# Designing a nanobody against a PAC domain-containing protein

Our target is a PAC domain-containing protein from the Bacteroidota/Chlorobiota group.

Target sequence: MKIEISNGELVDKWTIVTIKLERIEDDAALENIRRESNLLTEGIQHLKVSNDLIGKLLEINIALWDVEDTLREMEGKQEFGEEFINTARSVYLLNDDRARIKKEINEQTNSLLVEEKSYKEYEVK

Starting nanobody, numbered sequentially like the target: DVQLQASGGGSVQAGGSLRLSCVASQNIFSHTPAGWYRQVPGSQRERVALIMNDVSLIAGSVEGRFTISRDNAKNSIYLQMNNLKPEDSAVYYCRALKRPGYWGQGTQVTVSS

The two are predicted to dock like this:
Amino acid sequence: MKIEISNGELVDKWTIVTIKLERIEDDAALENIRRESNLLTEGIQHLKVSNDLIGKLLEINIALWDVEDTLREMEGKQEFGEEFINTARSVYLLNDDRARIKKEINEQTNSLLVEEKSYKEYEVK
Amino acid sequence: DVQLQASGGGSVQAGGSLRLSCVASQNIFSHTPAGWYRQVPGSQRERVALIMNDVSLIAGSVEGRFTISRDNAKNSIYLQMNNLKPEDSAVYYCRALKRPGYWGQGTQVTVSS
């Protein structure tokens, strides 16, 4: 069964799988990640996404990965003070940026599907 | 720490070609996205090429003239620049997109009319 996604989501998954290839060490997981990467790369080659937008999205996802690692370390040590709160708050800001870039990718590529969600719901009120 | 060393810049007449090289001190380019950026004094750096998962992405301003490539055996990426124009004059930097803010030293490209 195939499920259609927006072009922004496709590029987002592509940047995430690229980070996984660098960061994950488990050979069985890497085999699956390489298969996913190959499929996503084929999809990306049919899009004309600018270098700038892909680079920005990749940098955001690297930052999110690092923030999540930091939060998990603090969780393991049960350190829930001000630094934990500030780090957790950065997740929302980074995800806002991520959503913005995905929207720009959808617009640049005339994506048939677009993400309609969540951040604007809270701001409209 | 990984060190990046860019080379291959120089002076060339319009219409000419140059090939930039960026050598890493360790194997970093195998799975890490990498790119070439350029900067003229007083401006922000512009990403002109990115290579990621064996896919090359070239900025529109240099599309058809610039090509990025990777040689994992030599821990290197390259920027082939053809049909150079005076507006391509800049300091060119390579970067591996593993961590924010890491840059190699630049190499000057000067294109005269």
């Amino acid at each position: 069964m195939k499920i259609e996604i927006s072009n922004g989501e496709l590029v987002d998954k592509w940047t995430i799988v690229t980070i996984k290839l660098e960061r994950i060490e488990d050979d069985a997981a890497l085999e699956n990640i390489r298969r996913e990467s190959n499929l996503l790369t084929e999809g990306i080659q049919h899009l004309k996404v600018s270098n700038d937008l892909i680079g920005k999205l990749l940098e955001i996802n690297i930052a999110l990965w690092d923030v999540e690692d930091t939060l998990r370390e603090m969780e393991g040590k049960q350190e829930f003070g001000e630094e934990f709160i500030n780090t957790a708050r950065s997740v929302y800001l980074l995800n806002d940026d991520r959503a913005r870039i995905k929207k720009e990718i959808n617009e640049q590529t005339n994506s048939l599907l677009v993400e309609e969600k969540s951040y604007k719901e809270y701001e409209v009120k | 720490d990984v060190q990046l060393q860019a080379s291959g810049g120089g002076s060339v007449q319009a219409g000419g070609s140059l090939r930039l090289s960026c050598v890493a001190s360790q194997n970093i380019f195998s799975h890490t996205p990498a790119g070439w950026y350029r900067q003229v004094p007083g401006s922000q750096r512009e990403r002109v090429a990115l290579i990621m998962n064996d896919v090359s992405l070239i900025a529109g301003s240099v599309e058809g003239r610039f090509t990025i490539s990777r040689d994992n055996a030599k821990n290197s990426i390259y920027l082939q620049m053809n049909n150079l124009k005076p507006e391509d004059s800049a300091v060119y930097y390579c970067r591996a997109l593993k961590r924010p803010g890491y840059w190699g030293q630049g190499t000057q490209v000067t294109v005269s009319s």

Every structure and outcome we discuss is computed rather than measured.

## 1. P100G

For P100G, in the binder's CDR3, predicted affinity is unaltered. Neither proline nor glycine makes a lasting contact here. Elsewhere, binder N53 picks up a hydrogen bond to target S37, without evident benefit. The starting design remains the running best.

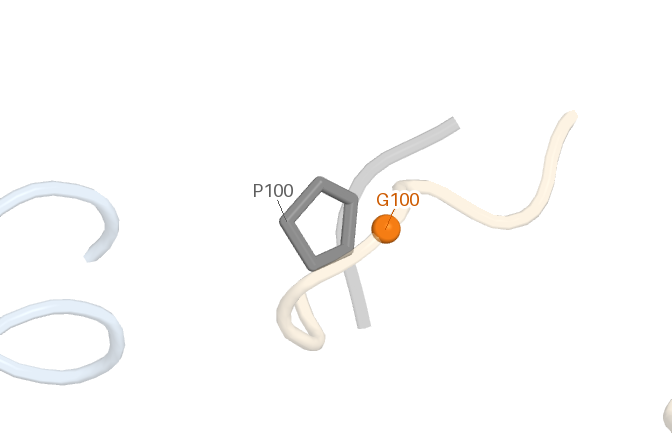
P100G has no target residue close enough to draw; throughout the close-ups, old side chains are gray, new ones orange and target residues blue. Each close-up shows one of several predicted models, with close polar atoms joined by dashes; only those that persist from model to model count as bonds in the text.

## 2. H31G

As a result of H31G, in CDR1, predicted affinity is lost. The histidine only grazes target T18, yet with glycine the binder has no reliable pose. So small a contact hardly explains that; perhaps glycine leaves the loop too flexible. We keep histidine.

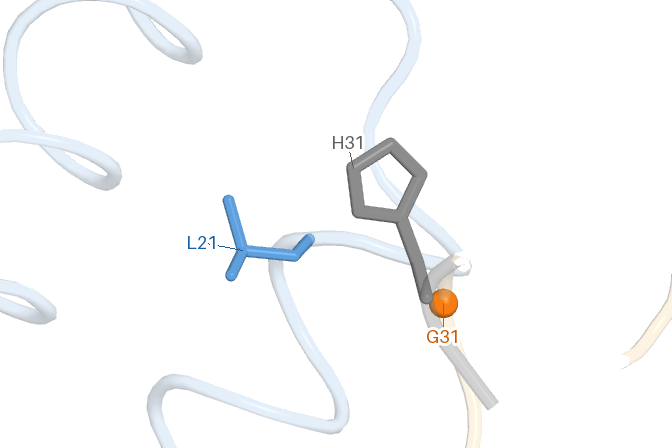
H31G, laid onto the earlier pose, with target L21.

## 3. R95D

If we introduce R95D, in CDR3, we expect looser binding. The arginine forms a salt bridge with target E59, and with aspartate no convincing pose emerges. Reversing the charge probably turns attraction into repulsion, so arginine stays.

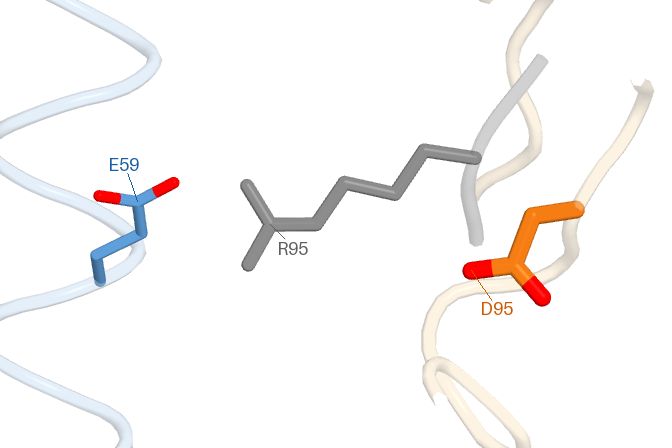
R95D with target E59.

## 4. L57I

On the matter of L57I, in CDR2, predicted binding suffers. Leucine rests against target W14, N51 and I54. Isoleucine keeps W14 and I54 but trades N51 for L58, in a different pose. Both side chains are hydrophobic, so shape is the likely issue: isoleucine branches closer to the backbone. We keep leucine.

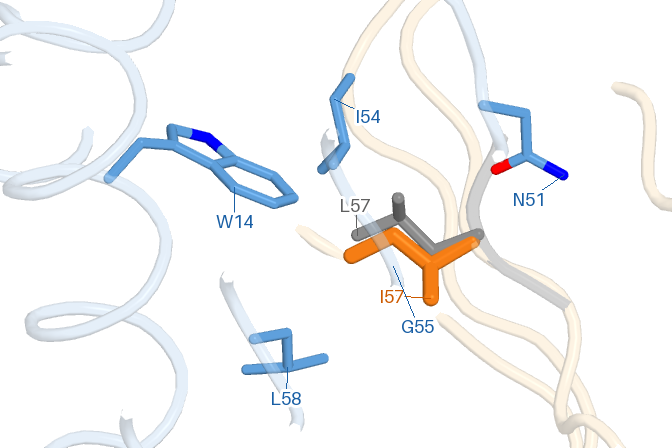
L57I with target W14, N51, I54, G55 and L58, the old binder laid onto the new pose.

## 5. D54L

For D54L, in CDR2, predicted affinity is greatly improved. The aspartate has no steady partner, whereas leucine packs against target L21, and the pose shifts.

Binder P33 moves from target T18 to I62, and binder M52 exchanges target W14 for E22. Binder L50 reaches target L58, while binder N53 gives up its hydrogen bond to target T18. Replacing an idle charge with a hydrophobic contact plausibly lets the whole binder settle more snugly. This design becomes the running best.

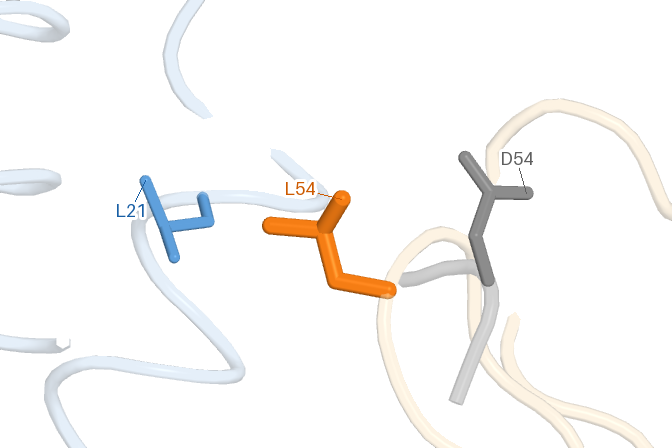
D54L with target L21, the old binder laid onto the new pose.

## 6. H31N

As a result of H31N, predicted affinity is neither gained nor lost. In the shifted pose, this CDR1 histidine just brushes target E22, and asparagine has no lasting contact. A hydrogen bond appears between binder R99 and target T87, but brings no clear advantage. The running best stands.

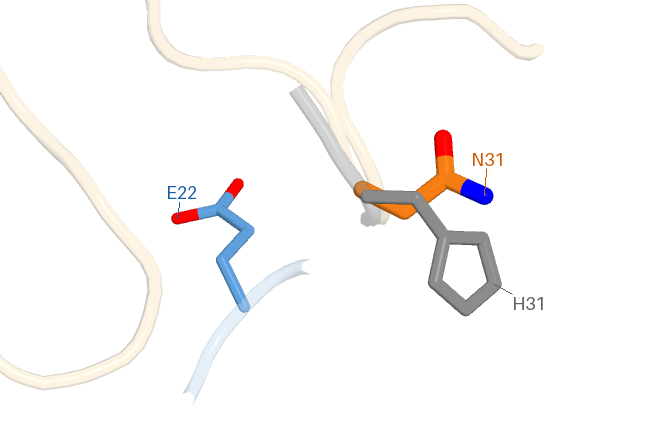
H31N with target E22.

## 7. R99L

If we introduce R99L, in CDR3, we expect steady binding. Arginine lies against target D66 and hydrogen-bonds to it through the backbone. Leucine drops that bond but packs against target D66 and V67. The positive charge therefore seems dispensable, even beside an aspartate. With nothing gained, we keep arginine.

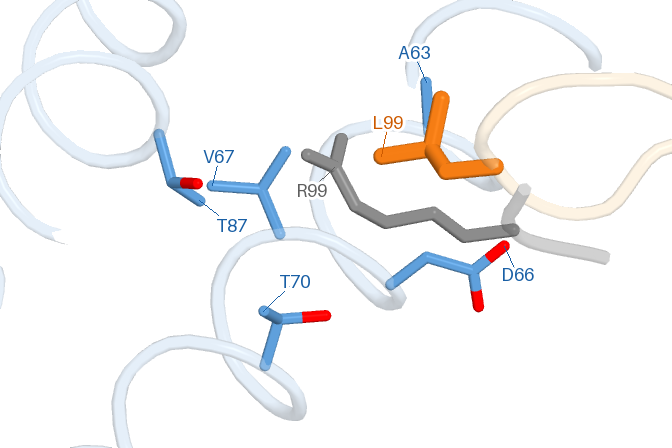
R99L with target A63, D66, V67, T70 and T87.

## 8. V55K

On the matter of V55K, in CDR2, predicted binding suffers. Both side chains touch target W14, so look at the rest of the interface. Binder R47, L97 and R99 gain contacts with target K56, R23 and T70, respectively. But binder L50, L54 and L97 lose their packing against target L58, L21 and E59.

A long, charged side chain seems to unsettle the hydrophobic fit that compact valine allows. Valine stays.

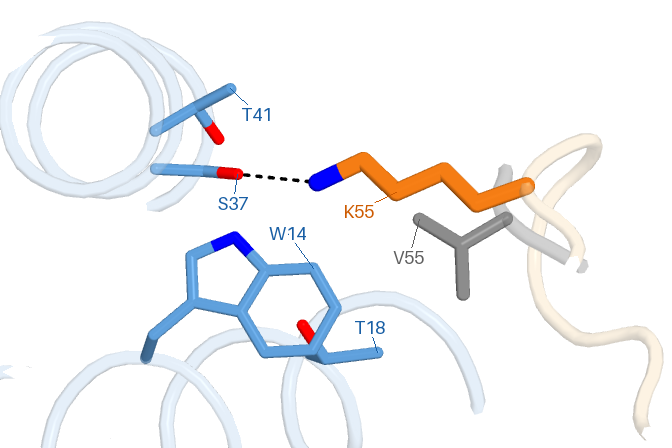
V55K with target W14, T18, S37 and T41.

## 9. L50W

For L50W, in CDR2, predicted affinity is severely compromised. Leucine touches target L58, while tryptophan spreads across L58, E59 and I62. Meanwhile, binder R47 loses its hydrogen bond to the backbone of target D52, and binder L97 comes off target E59. The large ring probably crowds its neighbors, so touching more surface need not mean fitting better. We keep leucine.

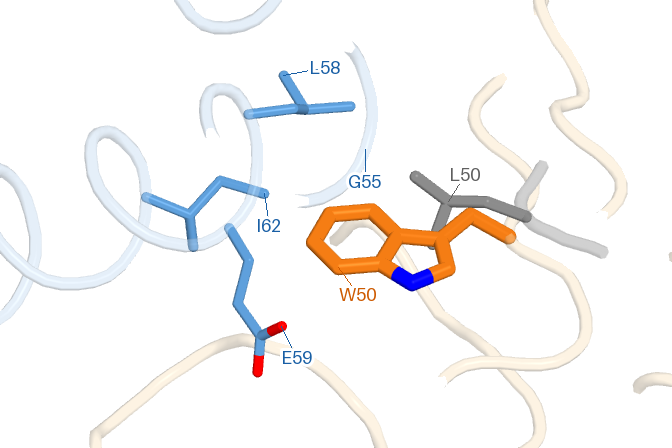
L50W with target G55, L58, E59 and I62.

## 10. N53K

As a result of N53K, in CDR2, predicted affinity is gained. Asparagine already packs against target E22 and hydrogen-bonds to it through the binder's backbone. Lysine preserves both interactions and adds a hydrogen bond to the backbone of E22. Farther away, binder R99 comes to rest on target T87.

Lysine's longer reach may explain the gain. Its charge may also suit the glutamate, although we see no salt bridge. The running best now carries D54L+N53K.

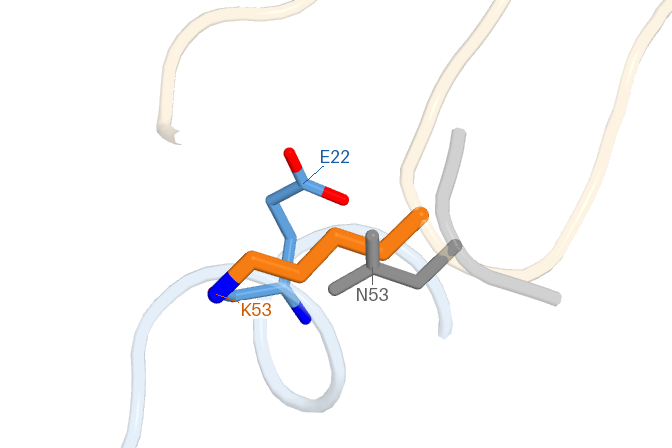
N53K with target E22.

## 11. H31K

If we introduce H31K, we expect steady binding. Like histidine, lysine only skims target E22, and binder R99 loses its packing on target T87. A positive charge at this edge of CDR1 apparently adds little, and we do not carry it forward.

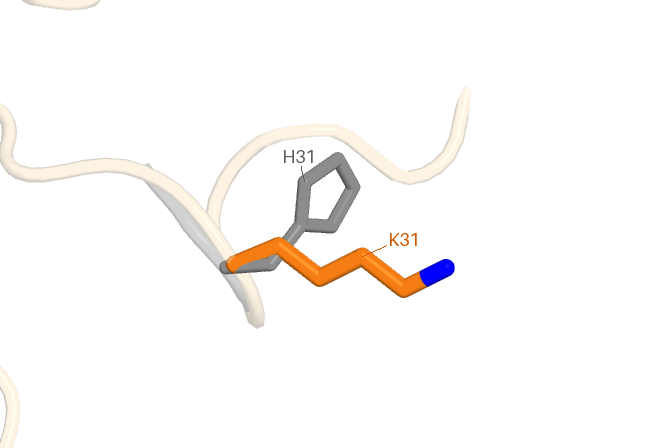
H31K, with no target residue close enough to draw.

## 12. A34S

On the matter of A34S, in CDR1, predicted binding is unaffected. Neither residue engages the target consistently, so the added hydroxyl finds no partner across the interface. Alanine stays.

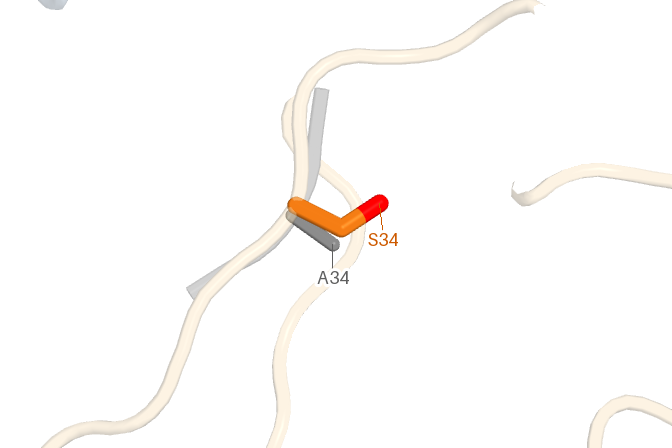
A34S, with no target residue close enough to draw.

## 13. K98P

For K98P, in CDR3, predicted affinity is compromised. Lysine and proline each make only glancing contact with target D66, but the neighboring binder R99 loses its packing on target T87. We saw that same loss with H31K at no clear cost, so the contacts do not explain this result. Proline may restrict the loop's backbone unfavorably. We keep lysine.

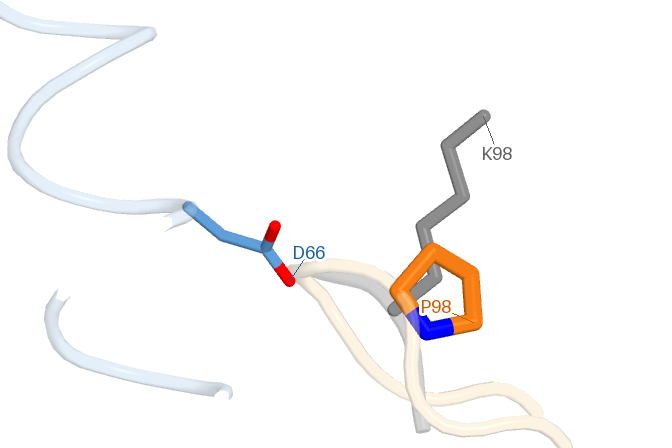
K98P with target D66.

## 14. L57R

As a result of L57R, much of the predicted affinity is lost. This CDR2 leucine packs against target I54, and with arginine the binder finds no dependable pose. A long, charged side chain is probably a poor match for that hydrophobic spot. Together with L57I, this suggests that both shape and chemistry matter here. Leucine stays.

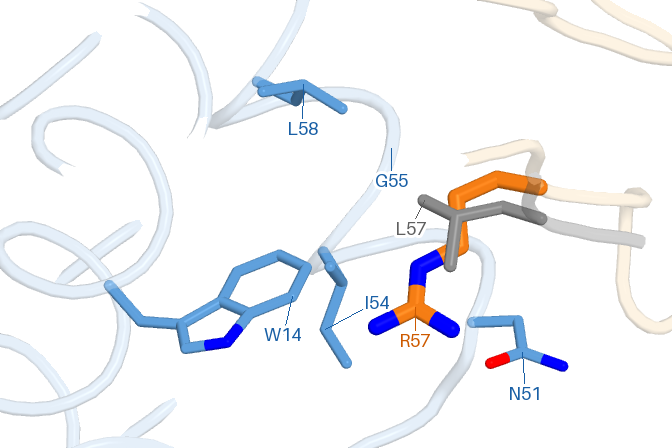
L57R with target W14, N51, I54, G55 and L58.

## 15. P33V

If we introduce P33V, in CDR1, we expect steady binding. Valine keeps proline's contact with target I62 and adds E22. Binder K53 switches its hydrogen bond from the backbone of target E22 to that of L21, and binder R99 packs against target D66. On the other hand, binder L50 loses target L58, and binder M52 loses target I19. The gains and losses appear to cancel, and we keep proline.

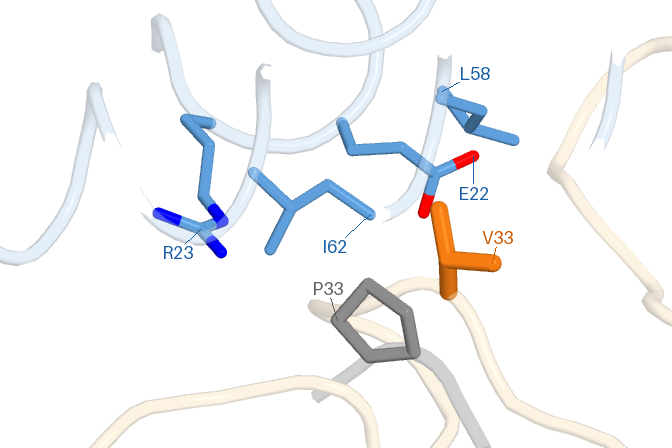
P33V with target E22, R23, L58 and I62.

## 16. M52Q

On the matter of M52Q, in CDR2, predicted binding suffers badly. Methionine nestles among target T18, I19, E22 and L58. With glutamine the binder adopts another pose, where the new side chain touches target W14 and hydrogen-bonds to S37. The two residues are similar in length, so the likely problem is a polar amide in a site that suits a flexible, hydrophobic chain. Methionine stays.

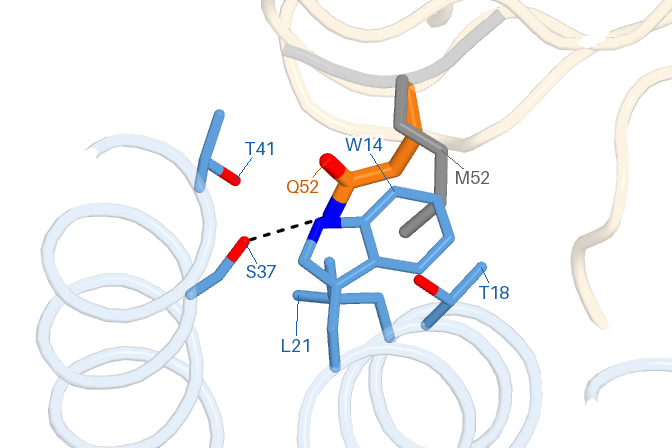
M52Q with target W14, T18, L21, S37 and T41, the old binder laid onto the new pose.

## 17. P100G

For P100G, now made on the D54L+N53K design, predicted affinity is unaltered. As in the starting design, neither residue holds a contact with the target. This end of CDR3 seems tolerant in either pose, and the running best is unchanged.

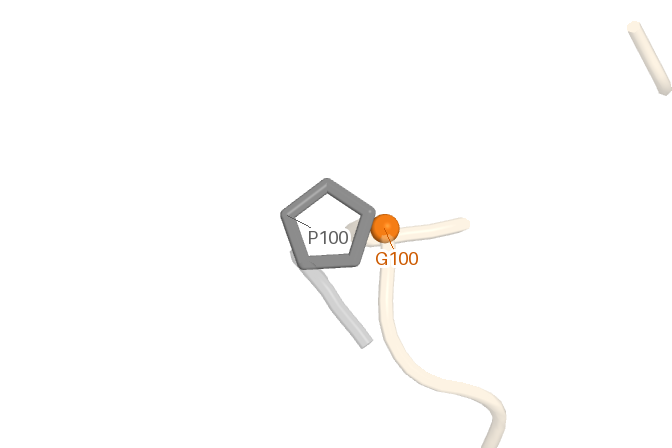
P100G, with no target residue close enough to draw.

## 18. H31F

As a result of H31F, predicted affinity is neither gained nor lost. Histidine grazes target E22, and phenylalanine grazes E22 and R23. Polar, charged and aromatic replacements have now all been tolerated here. Only glycine did worse, and that was in the starting design. We keep histidine.

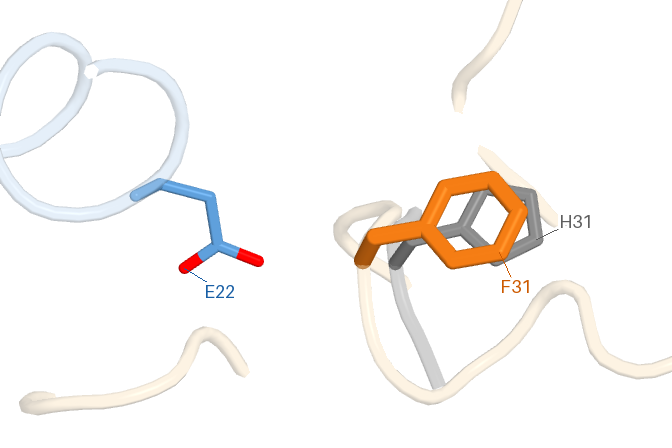
H31F with target E22.

## 19. L97G

If we introduce L97G, in CDR3, we expect much looser binding. Leucine packs against target E59 and I62, whereas glycine holds on to nothing. Binder Y37 also loses its packing on target E59, binder R95 its salt bridge to that residue, and binder R99 its packing on target T87.

New contacts from binder M52, G60 and K98 to target I62, D52 and D66, respectively, do not compensate. Leucine probably supports the whole network around target E59, so it stays.

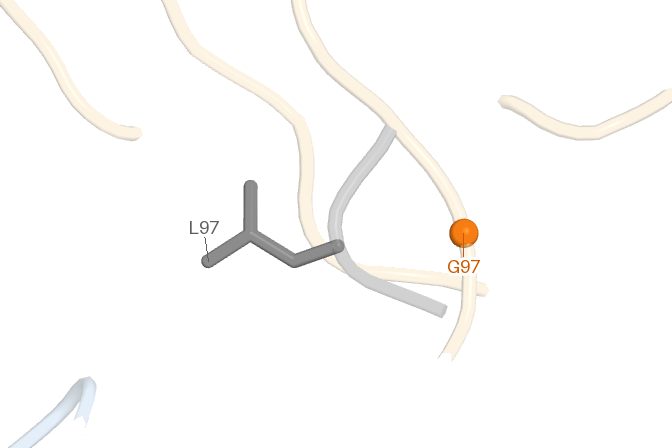
L97G, the old binder laid onto the new pose, with no target residue close enough to draw.

## What this target wants

Our best design overall is D54L+N53K, with a confidently modelled interface and far better predicted binding than the starting nanobody.

Final sequence: DVQLQASGGGSVQAGGSLRLSCVASQNIFSHTPAGWYRQVPGSQRERVALIMKLVSLIAGSVEGRFTISRDNAKNSIYLQMNNLKPEDSAVYYCRALKRPGYWGQGTQVTVSS

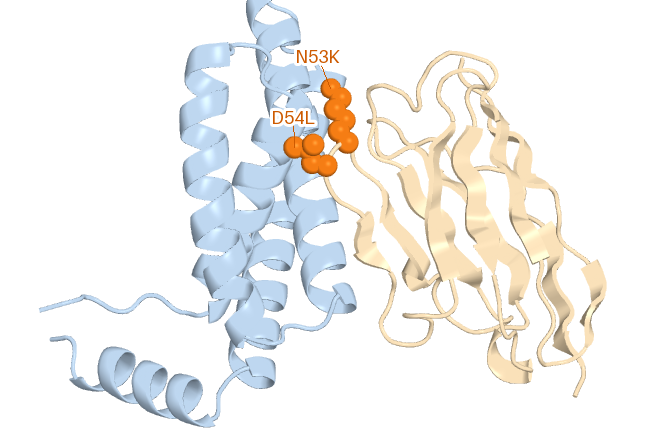
The final complex, with the target in pale blue, the binder in pale orange and the side chains changed by D54L+N53K as orange spheres.

The predictions favor a hydrophobic CDR2 fitted closely to the target's helices. Binder L54, the source of the largest gain, meets target L21, and binder M52 sits among target T18, I19, E22 and L58. Binder L50 covers target L58, binder V55 meets target W14 and T18, and binder L57 rests on target I54. From the other loops, binder L97 and P33 both reach target I62.

Around that packing, they favor positive side chains facing the target's acidic residues: binder K53 at target E22, binder R95 at target E59, and framework R47 at target D52 and E59. Framework Y37 also hydrogen-bonds to target E59, although neither framework position was varied.

They disfavor charge at binder positions 55 and 57, isoleucine at 57, a polar amide at 52, a bulky ring at 50, an acid at 95, proline at 98 and glycine at 31 or 97. Otherwise, binder positions 31, 33, 34, 99 and 100 accept the substitutions tried, with no predicted gain.